Engineer: The target is an immunoglobulin V-set domain-containing protein from Osteoglossocephalai, with this sequence: MVMLQAWYTPSLDISKNVVIWTFGTNKSTPVINFSSGKVGYGQNVFAKRVGFTAEMPSANLSIYINNTQESDSGRYACLVVVPGGEFISGQLSLNVKVPPSPPSAP

The starting minibinder, 63 residues long, is: PSKELRERMTRLLVAMVMGRDATKEYKELSPEDRREFERFLRRAGFRLIYEPGRRPTVEMLPQ

Here is the predicted structure of the unmutated complex.
């Protein structure tokens, strides 16, 4: 399991904010969204492996990805749509690799 | 834009980003509301891609 951490400073009431996560740089792949009180998924490889780490709605936008693969490596974008039309966005990169095991483990 | 229109535009953006077919709801917009939707999309960092015979989609604008 891998976590993509994201958060923002809420103004007042975040219950009607829309959250959208995408993967990729040119043709963005949908990852997950929160809109109208509901979590939504794309019809792709993320749909059964992704979730929000916090109970939505929340200013903590972090998501988890189960069973991560090297192909999940890349650039992710998060967009928040605030009622009234303002937007908050951010991007981050994920690098999925299997680290070498420690020489001695318990 | 009215509260109702802003909510419709947000639902359209979500649907188009997630790859769902938003053709019916998009076509219900008046020409004036479609122009407002395009402005909304630009502020969000997207542009509309709509060709005859295909569902409307969005593409991220370059940085």
């Amino acid at each position: 399991m891998v976590m993509l951490q994201a958060w923002y400073t809420p103004s007042l009431d975040i219950s009607k904010n829309v959250v959208i996560w995408t993967f990729g740089t040119n043709k963005s792949t949908p990852v997950i969204n929160f809109s109208s009180g509901k979590v939504g998924y794309g019809q792709n490889v993320f749909a059964k492996r992704v979730g929000f780490t916090a109970e939505m709605p929340s200013a903590n936008l972090s998501i988890y990805i189960n069973n991560t693969q090297e192909s999940d490596s890349g650039r992710y974008a998060c967009l928040v749509v605030v009622p009234g039309g303002e937007f908050i966005s951010g991007q981050l990169s994920l690098n999925v690799k299997v680290p070498p095991s420690p020489p001695s483990a318990p | 834009p009215s509260k109702e229109l802003r909510e419709r535009m947000t639902r359209l953006l979500v649907a188009m980003v997630m790859g769902r077919d938003a053709t019916k709801e998009y076509k219900e917009l008046s020409p004036e509301d479609r122009r407002e939707f395009e402005r909304f999309l630009r502020r969000a960092g997207f542009r509309l891609i709509y060709e005859p015979g295909r569902r409307p989609t969005v593409e991220m604008l370059p940085q």

How does it sit on the target?

Analyst: Every structure and binding effect here is predicted by computation, with nothing measured in a laboratory. Along the binder's first helix, R6 rests on target G84, T10 on target V18 and V81, V14 and V17 on target I20, and M18 on target P30, N33 and Y41. From its third helix, F40, R43 and A44 gather around target F87, while M60 in its second strand lies against target S28.

Engineer: What does the binder mutation M18S do?

Analyst: Computed binding stays about level. Serine gives up methionine's packing on target P30, N33 and Y41 and hydrogen-bonds to N33 instead. Binder V14 also gains contact with target S35, and binder F40 with target V81, so the changes may offset each other. The starting design remains the current lead.

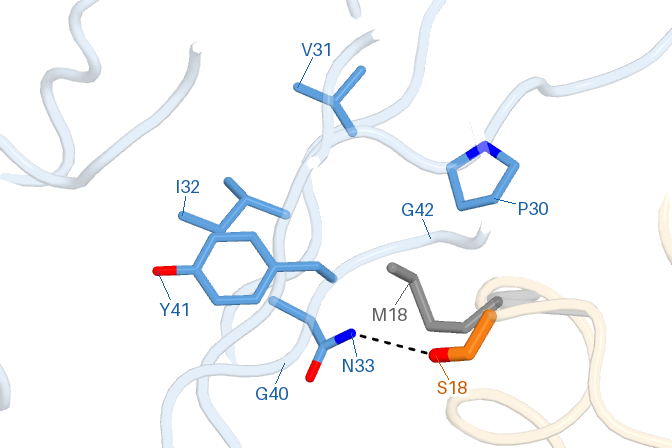
M18S, with the old side chain in gray, the new one in orange, and target residues including P30, N33 and Y41 in blue. Throughout, dashed lines are the polar contacts of just the one model drawn; the description keeps to bonds found in a majority of the models.

Engineer: What about R54G, in a binder loop?

Analyst: No clear change is predicted, and it is not kept. The arginine has no lasting contact with the target, and the mutant's placement is uncertain, so there is little to interpret.

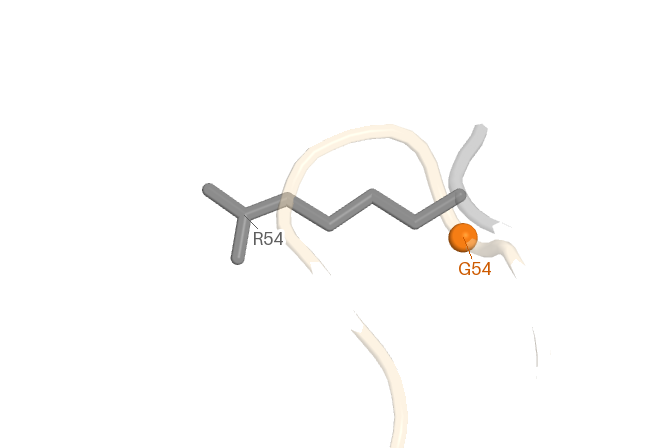
R54G laid onto the earlier design's pose, with no target residue near enough to draw.

Engineer: And R43E in the third helix?

Analyst: The predicted effect is roughly neutral, so R43 stays. The mutation reverses the charge of a side chain resting on target F87, but the mutant cannot be positioned reliably enough to say what glutamate does there.

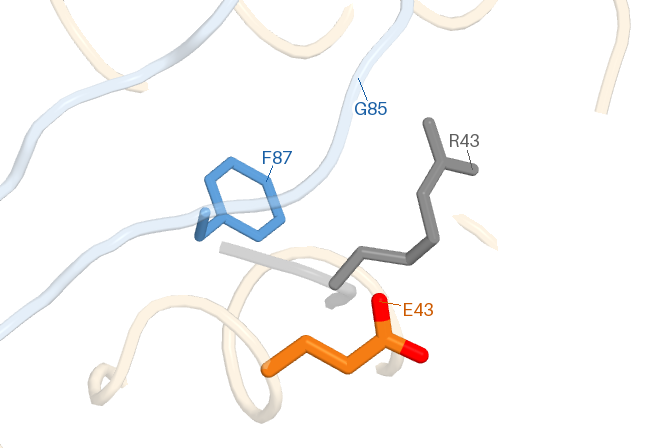
R43E beside target G85 and F87.

Engineer: How does F46I, in the first strand, fare?

Analyst: It is predicted to bind much like the current lead and is set aside. Phenylalanine only grazes target L79. Whether the smaller, branched isoleucine reaches it is unclear, because the modelled arrangement is doubtful.

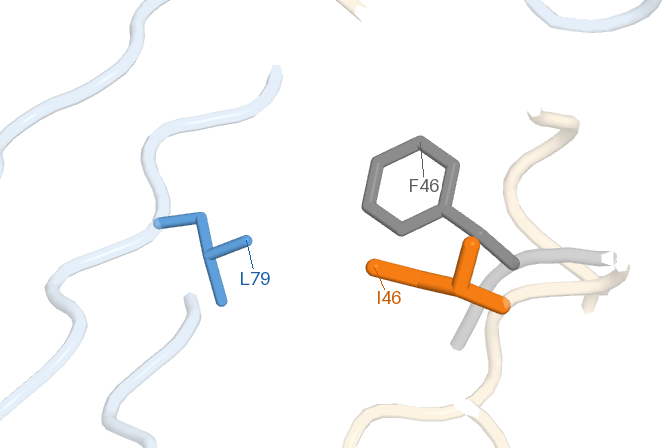
F46I with target L79.

Engineer: What happens with V14I in the first helix?

Analyst: Computed binding hardly moves, and valine is retained. Isoleucine adds a carbon to a side chain that lies on target I20, but without a dependable pose its packing cannot be judged.

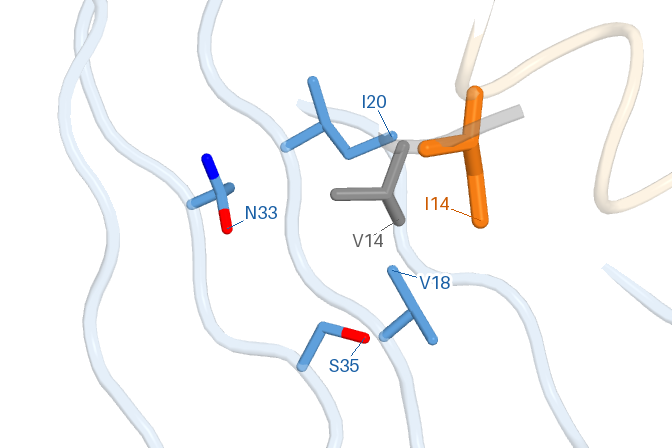
V14I among target V18, I20, N33 and S35.

Engineer: And M18Y?

Analyst: There is no appreciable predicted gain or loss, so M18 stays. Tyrosine keeps target P30, N33 and Y41, extends to I32 and G42, and hydrogen-bonds to the N33 side chain and the backbone of I32 and N33. Binder F40 picks up target V81, while binder V17 loses target I20. A richer set of contacts at one position need not mean tighter predicted binding overall.

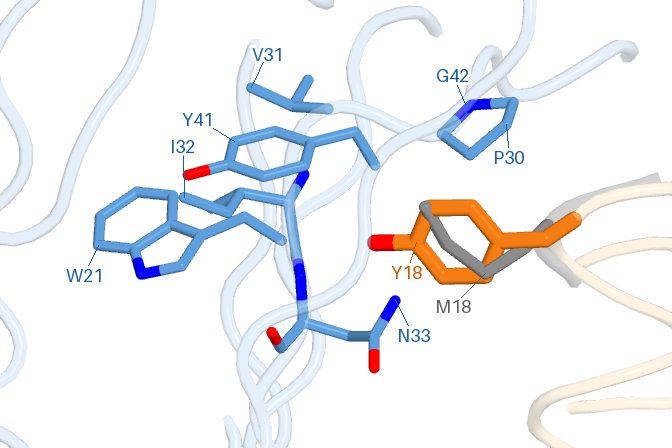
M18Y with target residues including P30, I32, N33, Y41 and G42.

Engineer: What does M60R do in the second strand?

Analyst: This mutant is predicted to bind far more tightly and becomes the current lead. Where methionine leaned on target S28, arginine hydrogen-bonds to target T22 and lies against T25 and A77, and its backbone forms a hydrogen bond with that of target N26. Elsewhere, binder R6 and R43 gain hydrogen bonds to the target backbone at P83 and G85, respectively. A long side chain with a hydrogen-donating tip plausibly suits this polar patch, and anchoring it may help seat the rest of the binder.

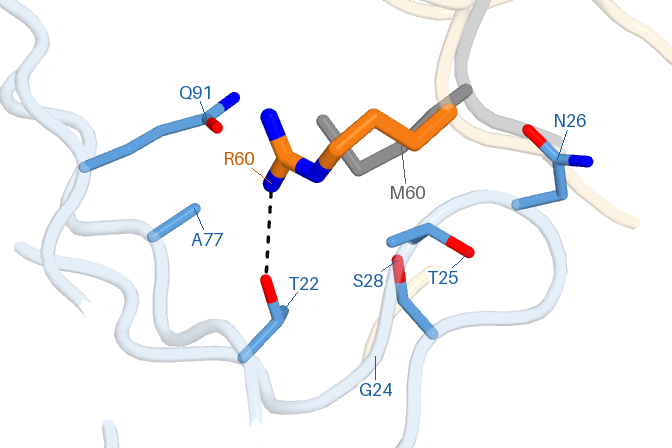
M60R with target residues including T22, T25, N26, S28 and A77.

Engineer: With R60 in place, what does F46Y do?

Analyst: Computed binding goes up, and Y46 joins R60 in the current lead. The ring still just brushes target L79 and now also skims target T22. The added hydroxyl may suit the neighbourhood of that polar threonine, though such light contacts do not really explain the gain.

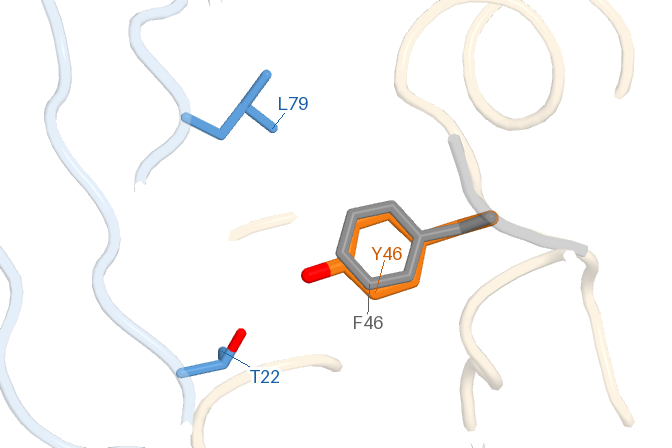
F46Y near target T22 and L79.

Engineer: And G19E, in the loop after the first helix?

Analyst: The predicted effect is positive, so the current lead now carries M60R, F46Y and G19E. Glycine makes no consistent target contact, whereas glutamate rests against target P30, although binder E59 loses its contact with target N26. The benefit may come from laying glutamate's carbon stem on the proline ring. No charge pairing appears among its contacts.

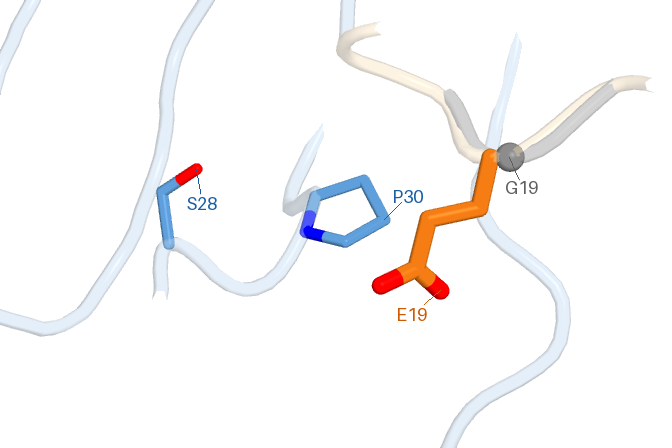
G19E beside target S28 and P30.

Engineer: How about R6Y, early in the first helix?

Analyst: It is predicted to be harmless but no improvement, and is not adopted. Arginine's hydrogen bond to the backbone of target P83 goes, while tyrosine covers target G85 as well as G84. A flat ring against these glycines may make up for the missing bond.

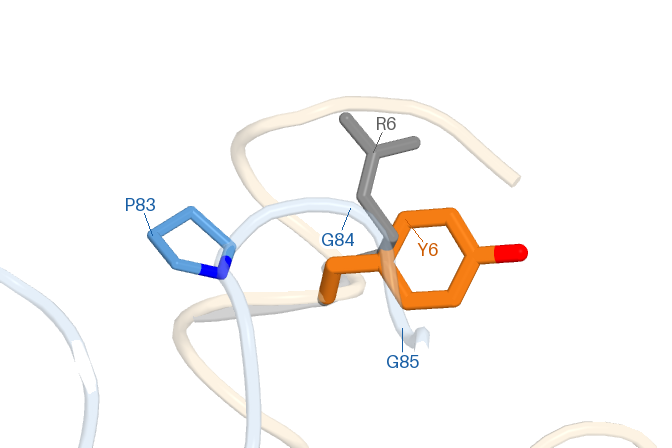
R6Y by target P83, G84 and G85.

Engineer: What about R11E in the same helix?

Analyst: Predicted binding is essentially unchanged, and R11 stays. Neither side chain engages the target persistently, which probably explains why reversing the charge matters so little.

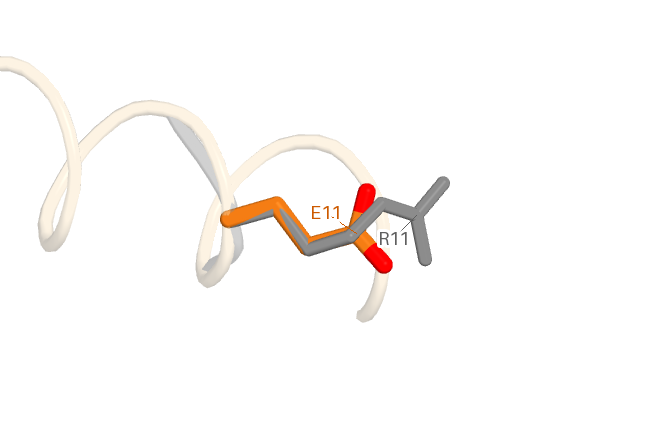
R11E, with no target residue close enough to show.

Engineer: And F37L in the third helix?

Analyst: The predicted effect is neutral, and the mutation is dropped. Phenylalanine and leucine both lack a stable target contact, so this exchange of hydrophobic side chains seems to fall outside the interface.

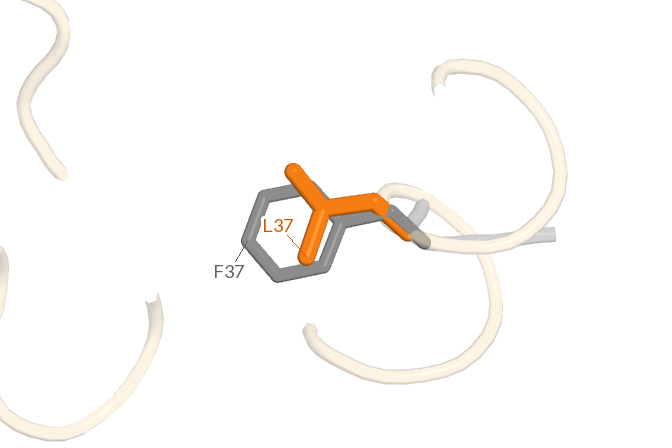
F37L, with no target residue within drawing range.

Engineer: What does R54G do on the current lead?

Analyst: Computed binding again holds level, and R54 remains. Neither arginine nor glycine keeps hold of the target, suggesting that this loop position contributes little directly.

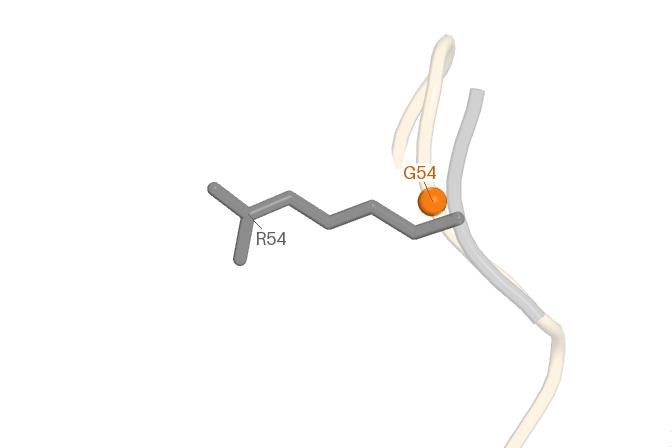
R54G, with no target residue nearby to display.

Engineer: What happens with T10W in the first helix?

Analyst: It brings a large predicted loss, so T10 stays. Threonine fits against target V18 and V81. Tryptophan keeps V81 but trades V18 for target P83, and binder R6 loses its hydrogen bond to the P83 backbone. The indole is probably too bulky for the spot threonine occupies and disturbs the neighbouring contact.

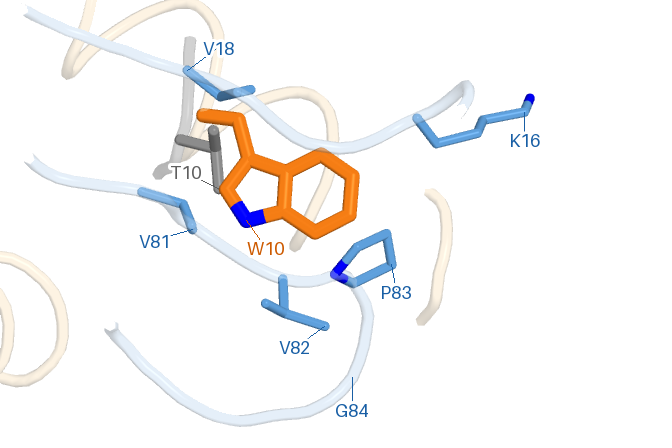
T10W with target residues including V18, V81 and P83.

Engineer: And V14R, a turn further along?

Analyst: This mutant is predicted to bind about as tightly as the current lead and is not carried forward. Like valine, arginine lies on target I20 and S35. It adds a hydrogen bond to target N33, but binder L13 loses touch with target I20. Its carbon stem seems to stand in for valine, with the new bond perhaps balancing the lost packing.

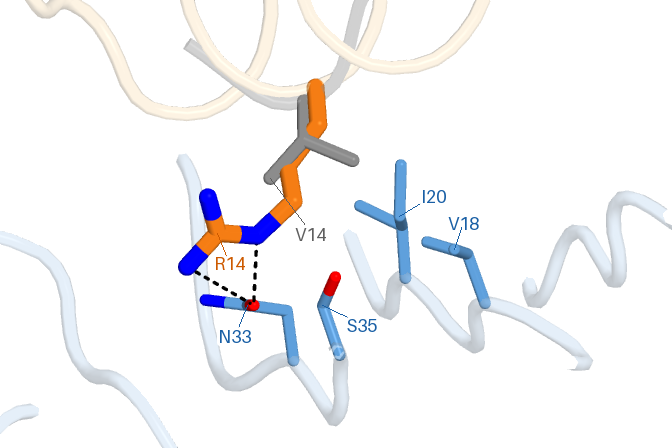
V14R among target V18, I20, N33 and S35.

Engineer: How does V17W fare?

Analyst: Computed binding goes down sharply, and V17 is kept. Valine sits on target I20. Tryptophan touches I20 too, spreads across target P30, V31, I32 and N33, and hydrogen-bonds to target T22. Meanwhile, binder V14 loses target I20, and binder M18 loses target P30 and N33. The large ring appears to make its contacts by displacing its neighbours.

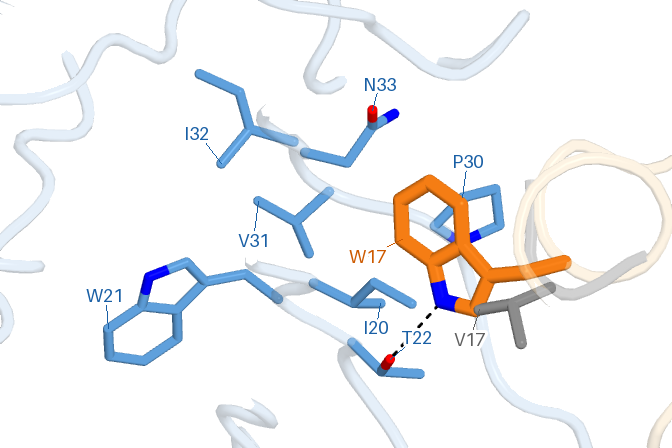
V17W with target residues including I20, T22, P30 and N33.

Engineer: Which design comes out best overall?

Analyst: The one combining G19E, F46Y and M60R. It is predicted to bind far more tightly than the start, and its interface is modelled with confidence. Its sequence is: PSKELRERMTRLLVAMVMERDATKEYKELSPEDRREFERFLRRAGYRLIYEPGRRPTVERLPQ

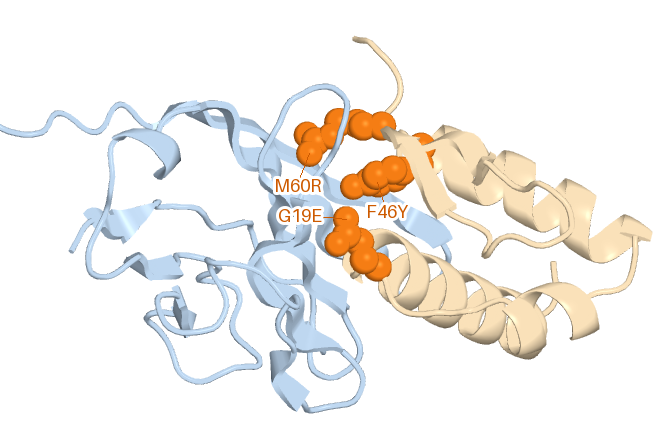
The whole final complex, with the target in pale blue, the binder in pale orange, and the side chains changed by G19E, F46Y and M60R as orange spheres.

Engineer: So what does this target want from a binder?

Analyst: The predictions favor a first helix lying closely on the target's strands, with binder T10 on target V18 and V81, and binder L13, V14 and V17 around target I20. They favor compact side chains at binder positions 10 and 17, where tryptophan is the thing to avoid. Position 14 accepts arginine, and position 18, facing target P30, N33 and Y41, accepts serine or tyrosine, all without a predicted gain. Binder F40, R43 and A44 cover target F87, while binder R6 and R43 bond to the target backbone at P83 and G85, though tyrosine serves about as well at position 6.

Above all, the predictions favor arginine at binder position 60, which in the final design hydrogen-bonds to target T22 and the backbone of G24 and pairs backbone to backbone with N26. They also prefer tyrosine at binder position 46, near target T22 and L79, and glutamate at binder position 19, against target P30. The mutations at binder positions 11, 37 and 54, which lack lasting target contacts, offer no predicted benefit.